# Refining a nanobody against XisI

The target is an XisI protein from Bacteroidota, possibly a single domain of it. The site considered here is mostly helical, with a few loop residues alongside, and mixes charged, polar and hydrophobic side chains.

Target sequence: MAKALKYEKAIINFLNEYSQIKPYGFKNVNNQVIIDKKNQHYQLIRVGWHERKHVHYAVFHFDIIDGKIWIQQNRTDRPVVDELVELGIPEKDIVVACFTPVEMPEQAAA

Starting nanobody: QVQLQESGGGLVAAGGSLRLSCAASGNDDPIFYMGWYRQAPGKERELVASIGALGIANYADSVKGRFTISRDNAKNTVYLAMASLKPEDTAVYYCAASEGVIINSLPLSESDYDYWGQGTQVTVSS

Here is the predicted structure of the unmutated complex.
Amino acid sequence: MAKALKYEKAIINFLNEYSQIKPYGFKNVNNQVIIDKKNQHYQLIRVGWHERKHVHYAVFHFDIIDGKIWIQQNRTDRPVVDELVELGIPEKDIVVACFTPVEMPEQAAA
Amino acid sequence: QVQLQESGGGLVAAGGSLRLSCAASGNDDPIFYMGWYRQAPGKERELVASIGALGIANYADSVKGRFTISRDNAKNTVYLAMASLKPEDTAVYYCAASEGVIINSLPLSESDYDYWGQGTQVTVSS
């Protein structure tokens, strides 16, 4: 649990910092940080309208599962693994789960 | 406990340049936010620039286009490159650092910074 609290703080601050980046050309679209601390789900989403198209998608989705950070979504070109490592998170505790199928352990968010 | 050591202050002619540095040490947790504040005589301390661990910077309007904040995460060091200096930039410059916040409060307020340097004097002569 002590690791999970440290990793949670890192994720929240990562998402908060990135949320300051306004979508270029998307004046009616906002970033929203959504934090479920109990079930350890953390998202940055974009919500709004671009012209006539409704925008609603996760930019980032992180979970903490069994003391590891799972990158469930990254729709950016940022090197998220490297950035998390610079924040003091060991690479062995980071699972990239958004490019190829990865079996999750029993879901902590049950 | 985190300690911040500033360097690079001094006297410079108007139109000149200076580069401030601030090295952080003694942290157990990552330092997510670093920044520079300044206080001129008789004025309140004000934000100059701040930067997060991802490299996203914020600037006071009075310094935009003249000052550049940057950061080296491997060295826990933040820099302030100051160009086109004006007498109005004369102040004591303080380095500030935060190990982060738990709720959305960006941009950080002054009270959200946990650690402060002792300050370095910048004097711009006319």

All structures and binding effects described here are computed predictions, not laboratory measurements. Numbering is sequential along each chain and follows no antibody scheme. Each candidate is made from, and compared with, the best design so far, called the template.

## CDR2 and CDR3 along the helical face

L54H/N104Y/L106I likely disfavors complex formation, and strongly. In the template, binder Leu54 lies against target Phe14, Glu17 and Glu83, binder Leu106 rests on target Asn16 and Gln20, and binder Asn104 only grazes the surface. The candidate cannot be placed reliably. A polar histidine may suit the Phe14 patch poorly, but the three effects cannot be separated.

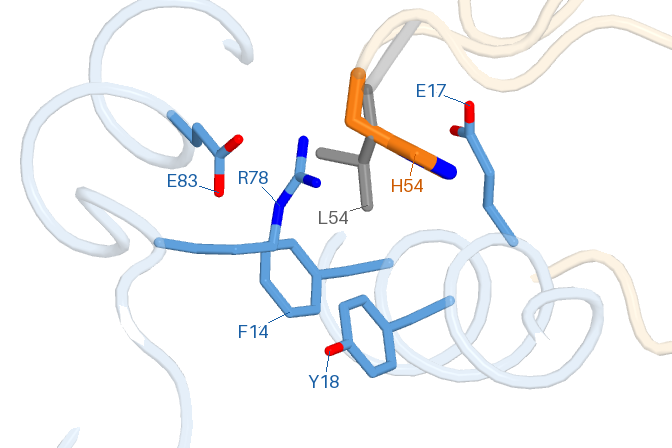
L54H overlaid on the template's pose, with the old side chain gray, the new one orange, and target residues including Phe14, Glu17 and Arg78 blue. Here and below, any dashes link polar atoms that lie close in one sampled model; only those that persist from model to model count as bonds in the text.

In the S105P variant, the binder's predicted hold on the target is about the same. Neither serine nor proline makes a lasting contact here, so this part of CDR3 appears to tolerate a restricted backbone. The template stays.

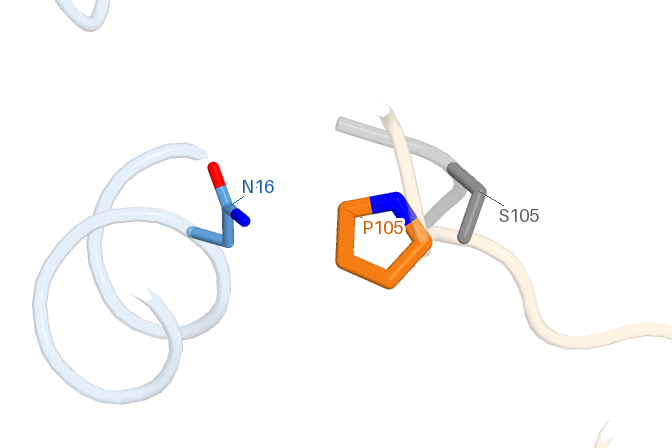
S105P beside target Asn16.

## CDR1 and CDR3 around target Asn13

For P30D/Y33L/G100L, the prediction is highly unfavorable. Binder Pro30 originally touches target Leu87, while binder Tyr33 leans on target Asn13 and hydrogen-bonds to its side chain and backbone. Binder Gly100 brushes the target nearby. No dependable pose emerges, though a charge beside Leu87 and the loss of the tyrosine hydroxyl are both plausible costs.

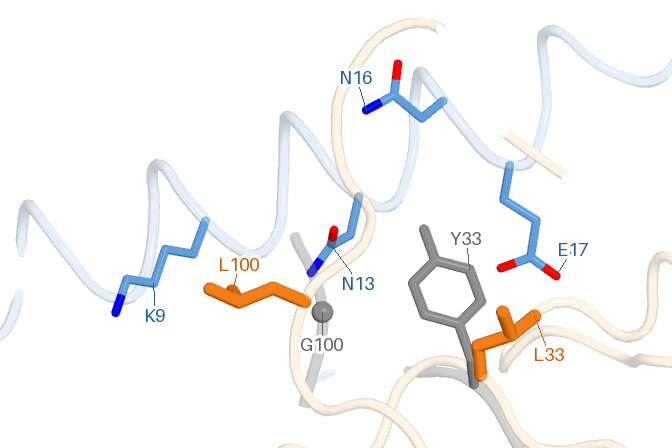
Y33L and G100L with target Lys9, Asn13, Asn16 and Glu17.

V101I is expected to leave binding essentially as is, and is not kept. Both residues hydrogen-bond to target Asn13 through their backbone, an interaction that an extra side-chain carbon need not disturb.

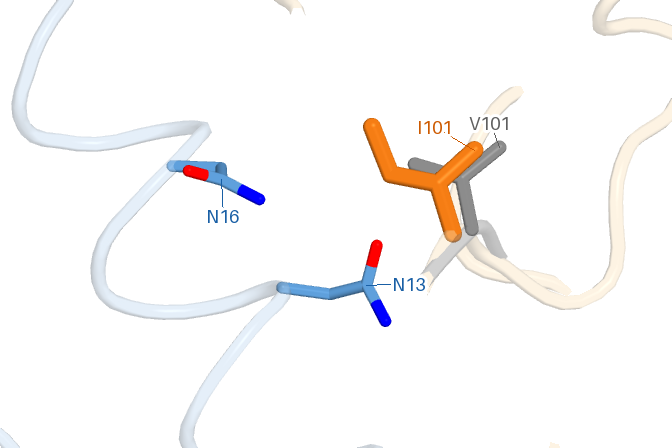
V101I near target Asn13 and Asn16.

Y33T likely disfavors complex formation. Threonine retains none of the tyrosine's contacts with target Asn13, probably because its hydroxyl sits on too short a side chain. Contacts also shift elsewhere: binder Pro30 leaves target Leu87, and binder Leu54 reaches that residue but loses its backbone bond to target Arg78.

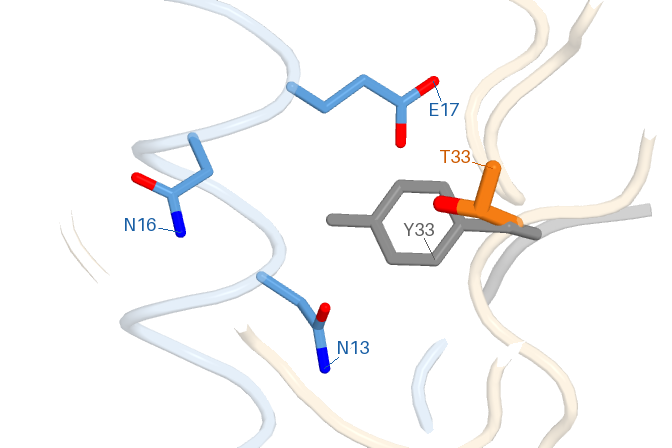
Y33T with target Asn13, Asn16 and Glu17.

## The stretch from target Lys6 to Ile21

In the D28W/L54Y/I103Y variant, the modelled hold on the target is much weaker. Binder Asp28 and Ile103 only skim the target, whereas Leu54 is closely engaged, with backbone bonds to target Glu17 and Arg78. Tyrosine might crowd that spot, but with three new aromatic residues and no trustworthy pose, this is only an inference.

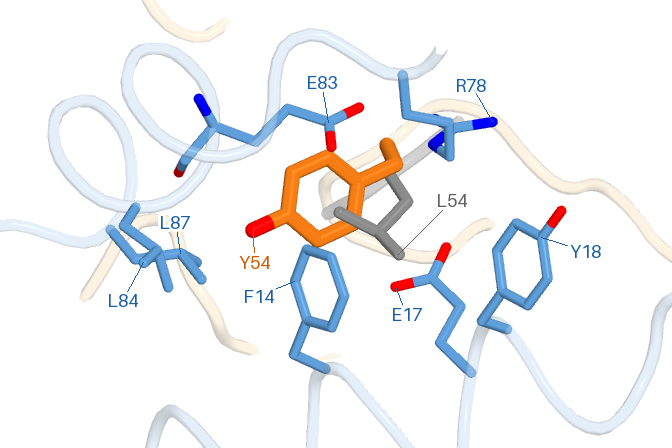
L54Y overlaid on the template's pose, among target Phe14, Glu17, Tyr18, Arg78 and Leu87.

For L106P, the prediction is no appreciable effect. Proline stays against target Gln20 but gives up Asn16. Nearby hydrogen bonds are exchanged, with binder Gly100 replacing Val101 as a backbone partner of target Asn13. Gains and losses may cancel, and the template keeps its leucine.

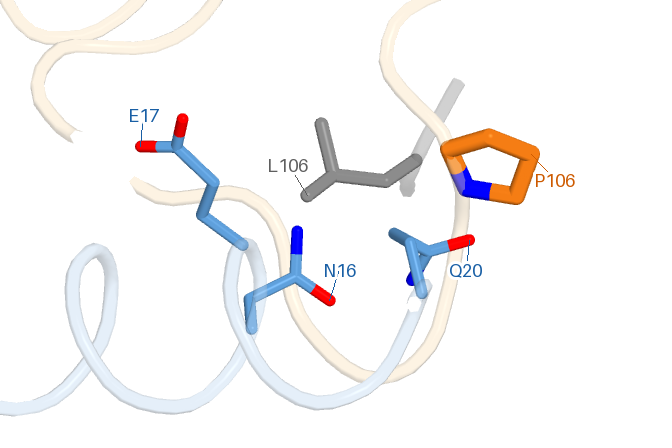
L106P with target Asn16, Glu17 and Gln20.

D28N/G100E/V101Y is expected to weaken binding. In the template, binder Asp28 and Gly100 make only glancing contacts, and Val101 offers its backbone to target Asn13. The candidate's placement is uncertain, so contacts cannot explain the loss. The starting design remains the template.

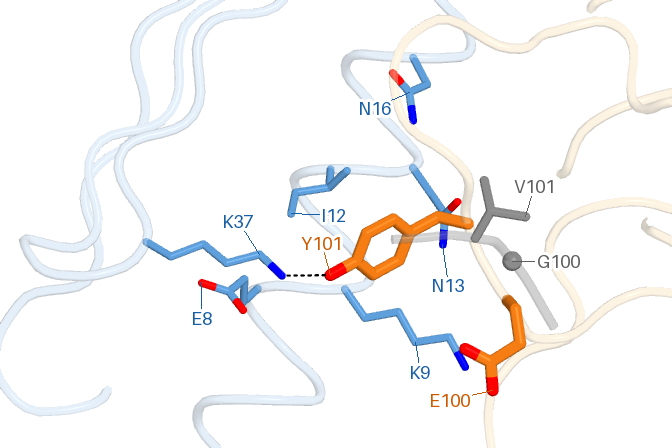
V101Y and G100E near target Lys9, Ile12, Asn13 and Asn16.

I56F/E99T/S105P likely favors complex formation. Binder Phe56 preserves the backbone bond to target Glu17 and the packing against Glu17 and Ile21, and its broader ring also reaches Tyr18. Binder Pro105 now rests on target Asn16 and Gln20, while Thr99, like the glutamate before it, just brushes target Lys9.

Elsewhere, binder Phe32 gains contact with target Phe14, and some hydrogen bonds disappear, including that of binder Asn58 to target Gln20. Better packing may outweigh those losses, but no single substitution can take the credit, and S105P alone is predicted to be neutral. All three are carried into the new template.

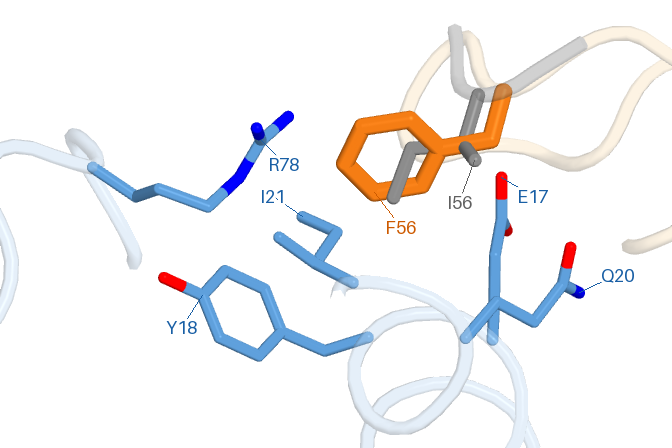
I56F with target Glu17, Tyr18, Gln20, Ile21 and Arg78.

## CDR1 and its neighbors

In the D29Y/G55S/G100L variant, the binder's computed hold is far weaker. In this template, binder Asp29 forms a salt bridge with target Lys9, and the backbones of binder Gly55 and Gly100 bond to target Glu17 and Asn13, respectively. Tyrosine removes the charge, and replacing the glycines may strain their loops. Without a reliable pose, the cause stays open.

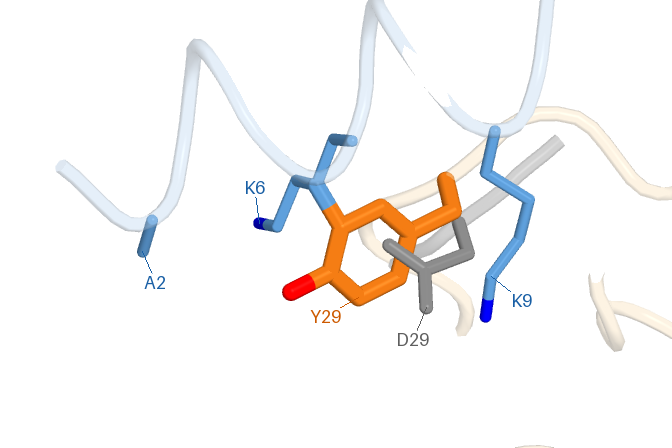
D29Y with target Ala2, Lys6 and Lys9.

For Y33L, the predicted effect is strongly unfavorable. Binder Tyr33 now lies against target Asn13 and Glu17, whereas leucine finds no stable contact, and neighboring Phe32 loses target Phe14. Together with the threonine result, this suggests that the position needs the ring's reach and flat surface, which neither a small polar nor an aliphatic side chain supplies.

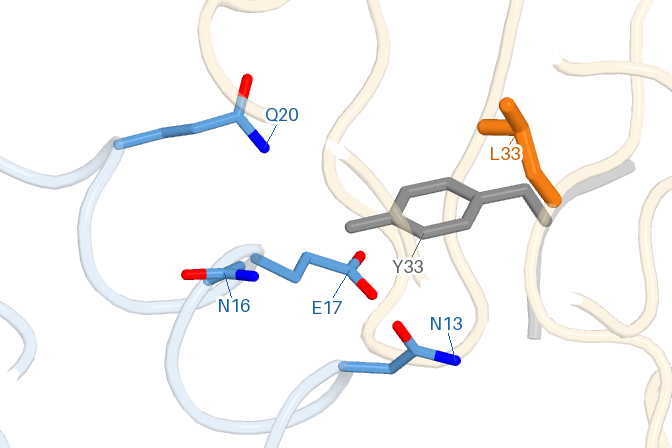
Y33L with target Asn13, Asn16, Glu17 and Gln20.

P30I is expected to improve binding. Isoleucine keeps proline's contacts with target Lys6 and Leu87 and extends to Ile89, while binder framework residue Asn73 settles against target Glu86 and Leu87. The branched hydrocarbon probably covers this nonpolar patch more fully. P30I joins the template.

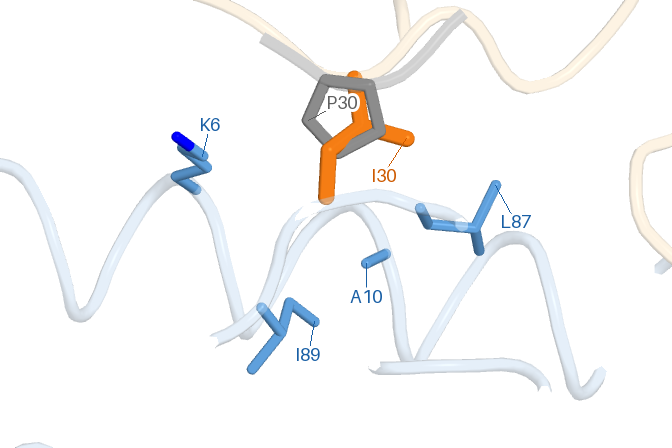
P30I among target Lys6, Ala10, Leu87 and Ile89.

D28E/F32A/L54Q likely disfavors complex formation by a wide margin. Binder Phe32 spans target Ala10, Asn13, Phe14, Glu17 and Leu87, and binder Leu54 covers target Phe14, Glu17, Tyr18 and Arg78. Binder Asp28 bonds to target Lys6 through its backbone. The candidate has no convincing pose. Losing hydrophobic cover around Phe14 is a reasonable explanation, although none of these substitutions is tested alone.

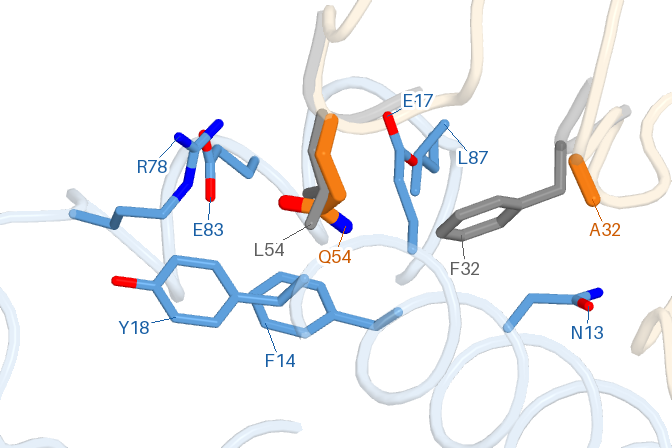
L54Q and F32A with target Asn13, Phe14, Glu17, Tyr18, Arg78 and Leu87.

## Glycines facing target Asn13 and Glu17

In the G100L variant, the predicted hold on the target is weaker. Leucine keeps glycine's backbone hydrogen bond to target Asn13, so the contacts do not account for the decline.

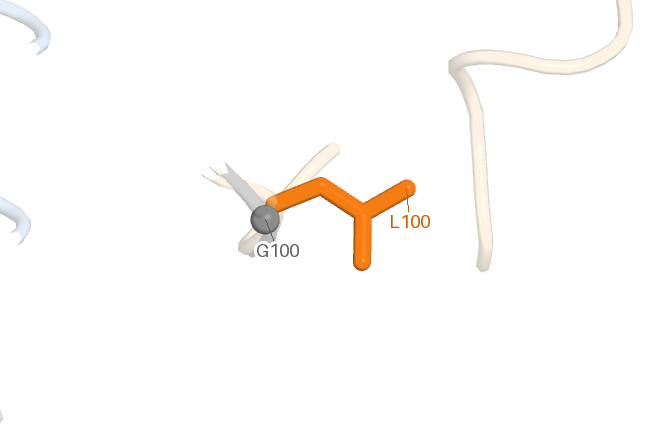
G100L, with no target residue close enough to be drawn.

For G52K, the prediction is very unfavorable. Binder Gly52 scarcely meets target Glu17, while lysine lies along it and hydrogen-bonds to target Gln20. However, binder Phe32 loses target Phe14, Glu17 and Leu87. The long side chain appears to win its own contacts at the expense of more valuable packing nearby.

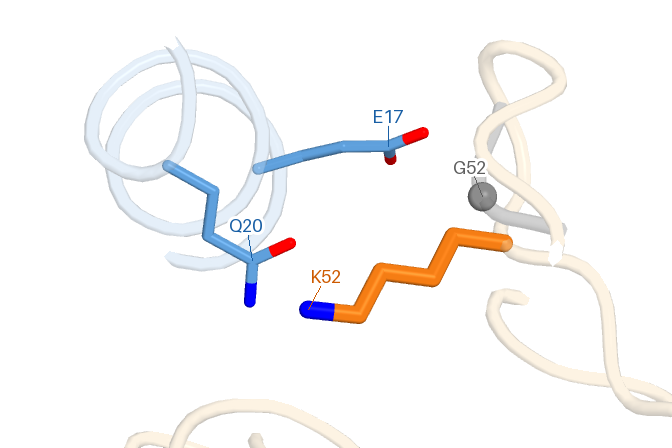
G52K with target Glu17 and Gln20.

G100A is expected to weaken binding greatly. The backbone bond to target Asn13 disappears, as do the salt bridge from binder Asp29 and the contacts of binder Ile30 with target Ile89 and binder Phe32 with target Phe14. Since alanine fares worse than the larger leucine, bulk alone is a poor explanation. The loop may instead depend on a backbone shape that glycine adopts most easily.

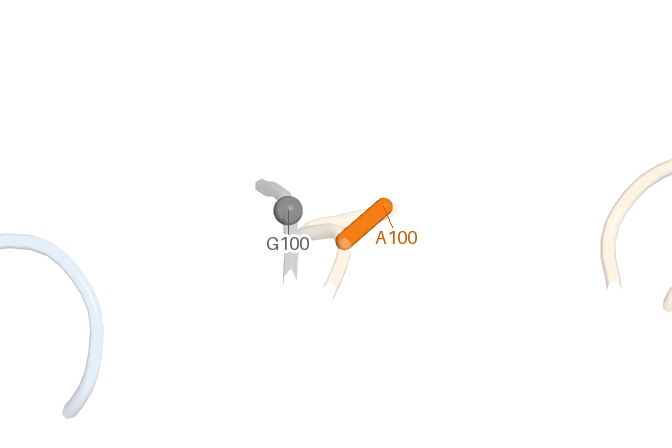
G100A, with no target residue within drawing range.

## The whole interface

The best design carries P30I/I56F/E99T/S105P and is predicted to bind far better than the starting nanobody, with a confidently modelled interface.

Final sequence: QVQLQESGGGLVAAGGSLRLSCAASGNDDIIFYMGWYRQAPGKERELVASIGALGFANYADSVKGRFTISRDNAKNTVYLAMASLKPEDTAVYYCAASTGVIINPLPLSESDYDYWGQGTQVTVSS

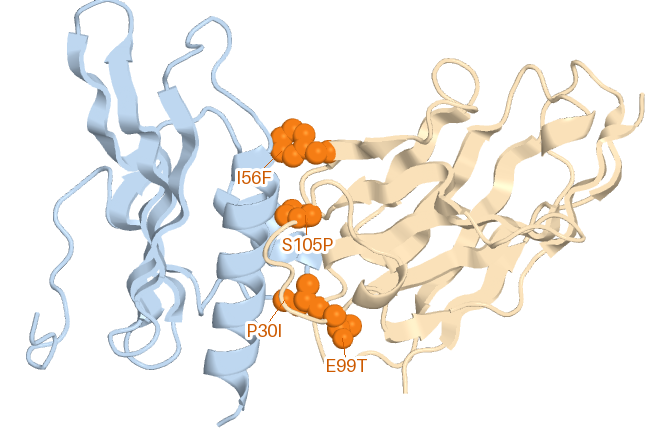
The final complex, with the target pale blue, the binder pale orange and the side chains that differ from the start as orange spheres.

The predictions favor a binder that covers the target's nonpolar surface. That means a branched hydrophobic residue at binder position 30 for target Leu87 and Ile89, binder Phe32 and Leu54 around target Phe14, and tyrosine at position 33 against target Asn13 and Glu17. Binder Phe56, reaching target Tyr18 and Ile21, and Pro105, resting on target Asn16 and Gln20, are supported as a set with Thr99.

The favored polar contacts come largely from the binder's backbone: positions 53 to 56 bond to target Glu17, and Gly100 and Ile102 to target Asn13. Binder Asp29 adds a negative charge opposite target Lys9.

Isoleucine at binder position 101 and proline at 106 appear tolerated in the starting design, without benefit. The predictions argue against shortening Tyr33, adding a side chain at Gly100 or putting lysine at position 52. They also discourage trimming Phe32, replacing Asp29 or Gly55, and making Leu54 polar or aromatic, though that evidence comes only from combined substitutions.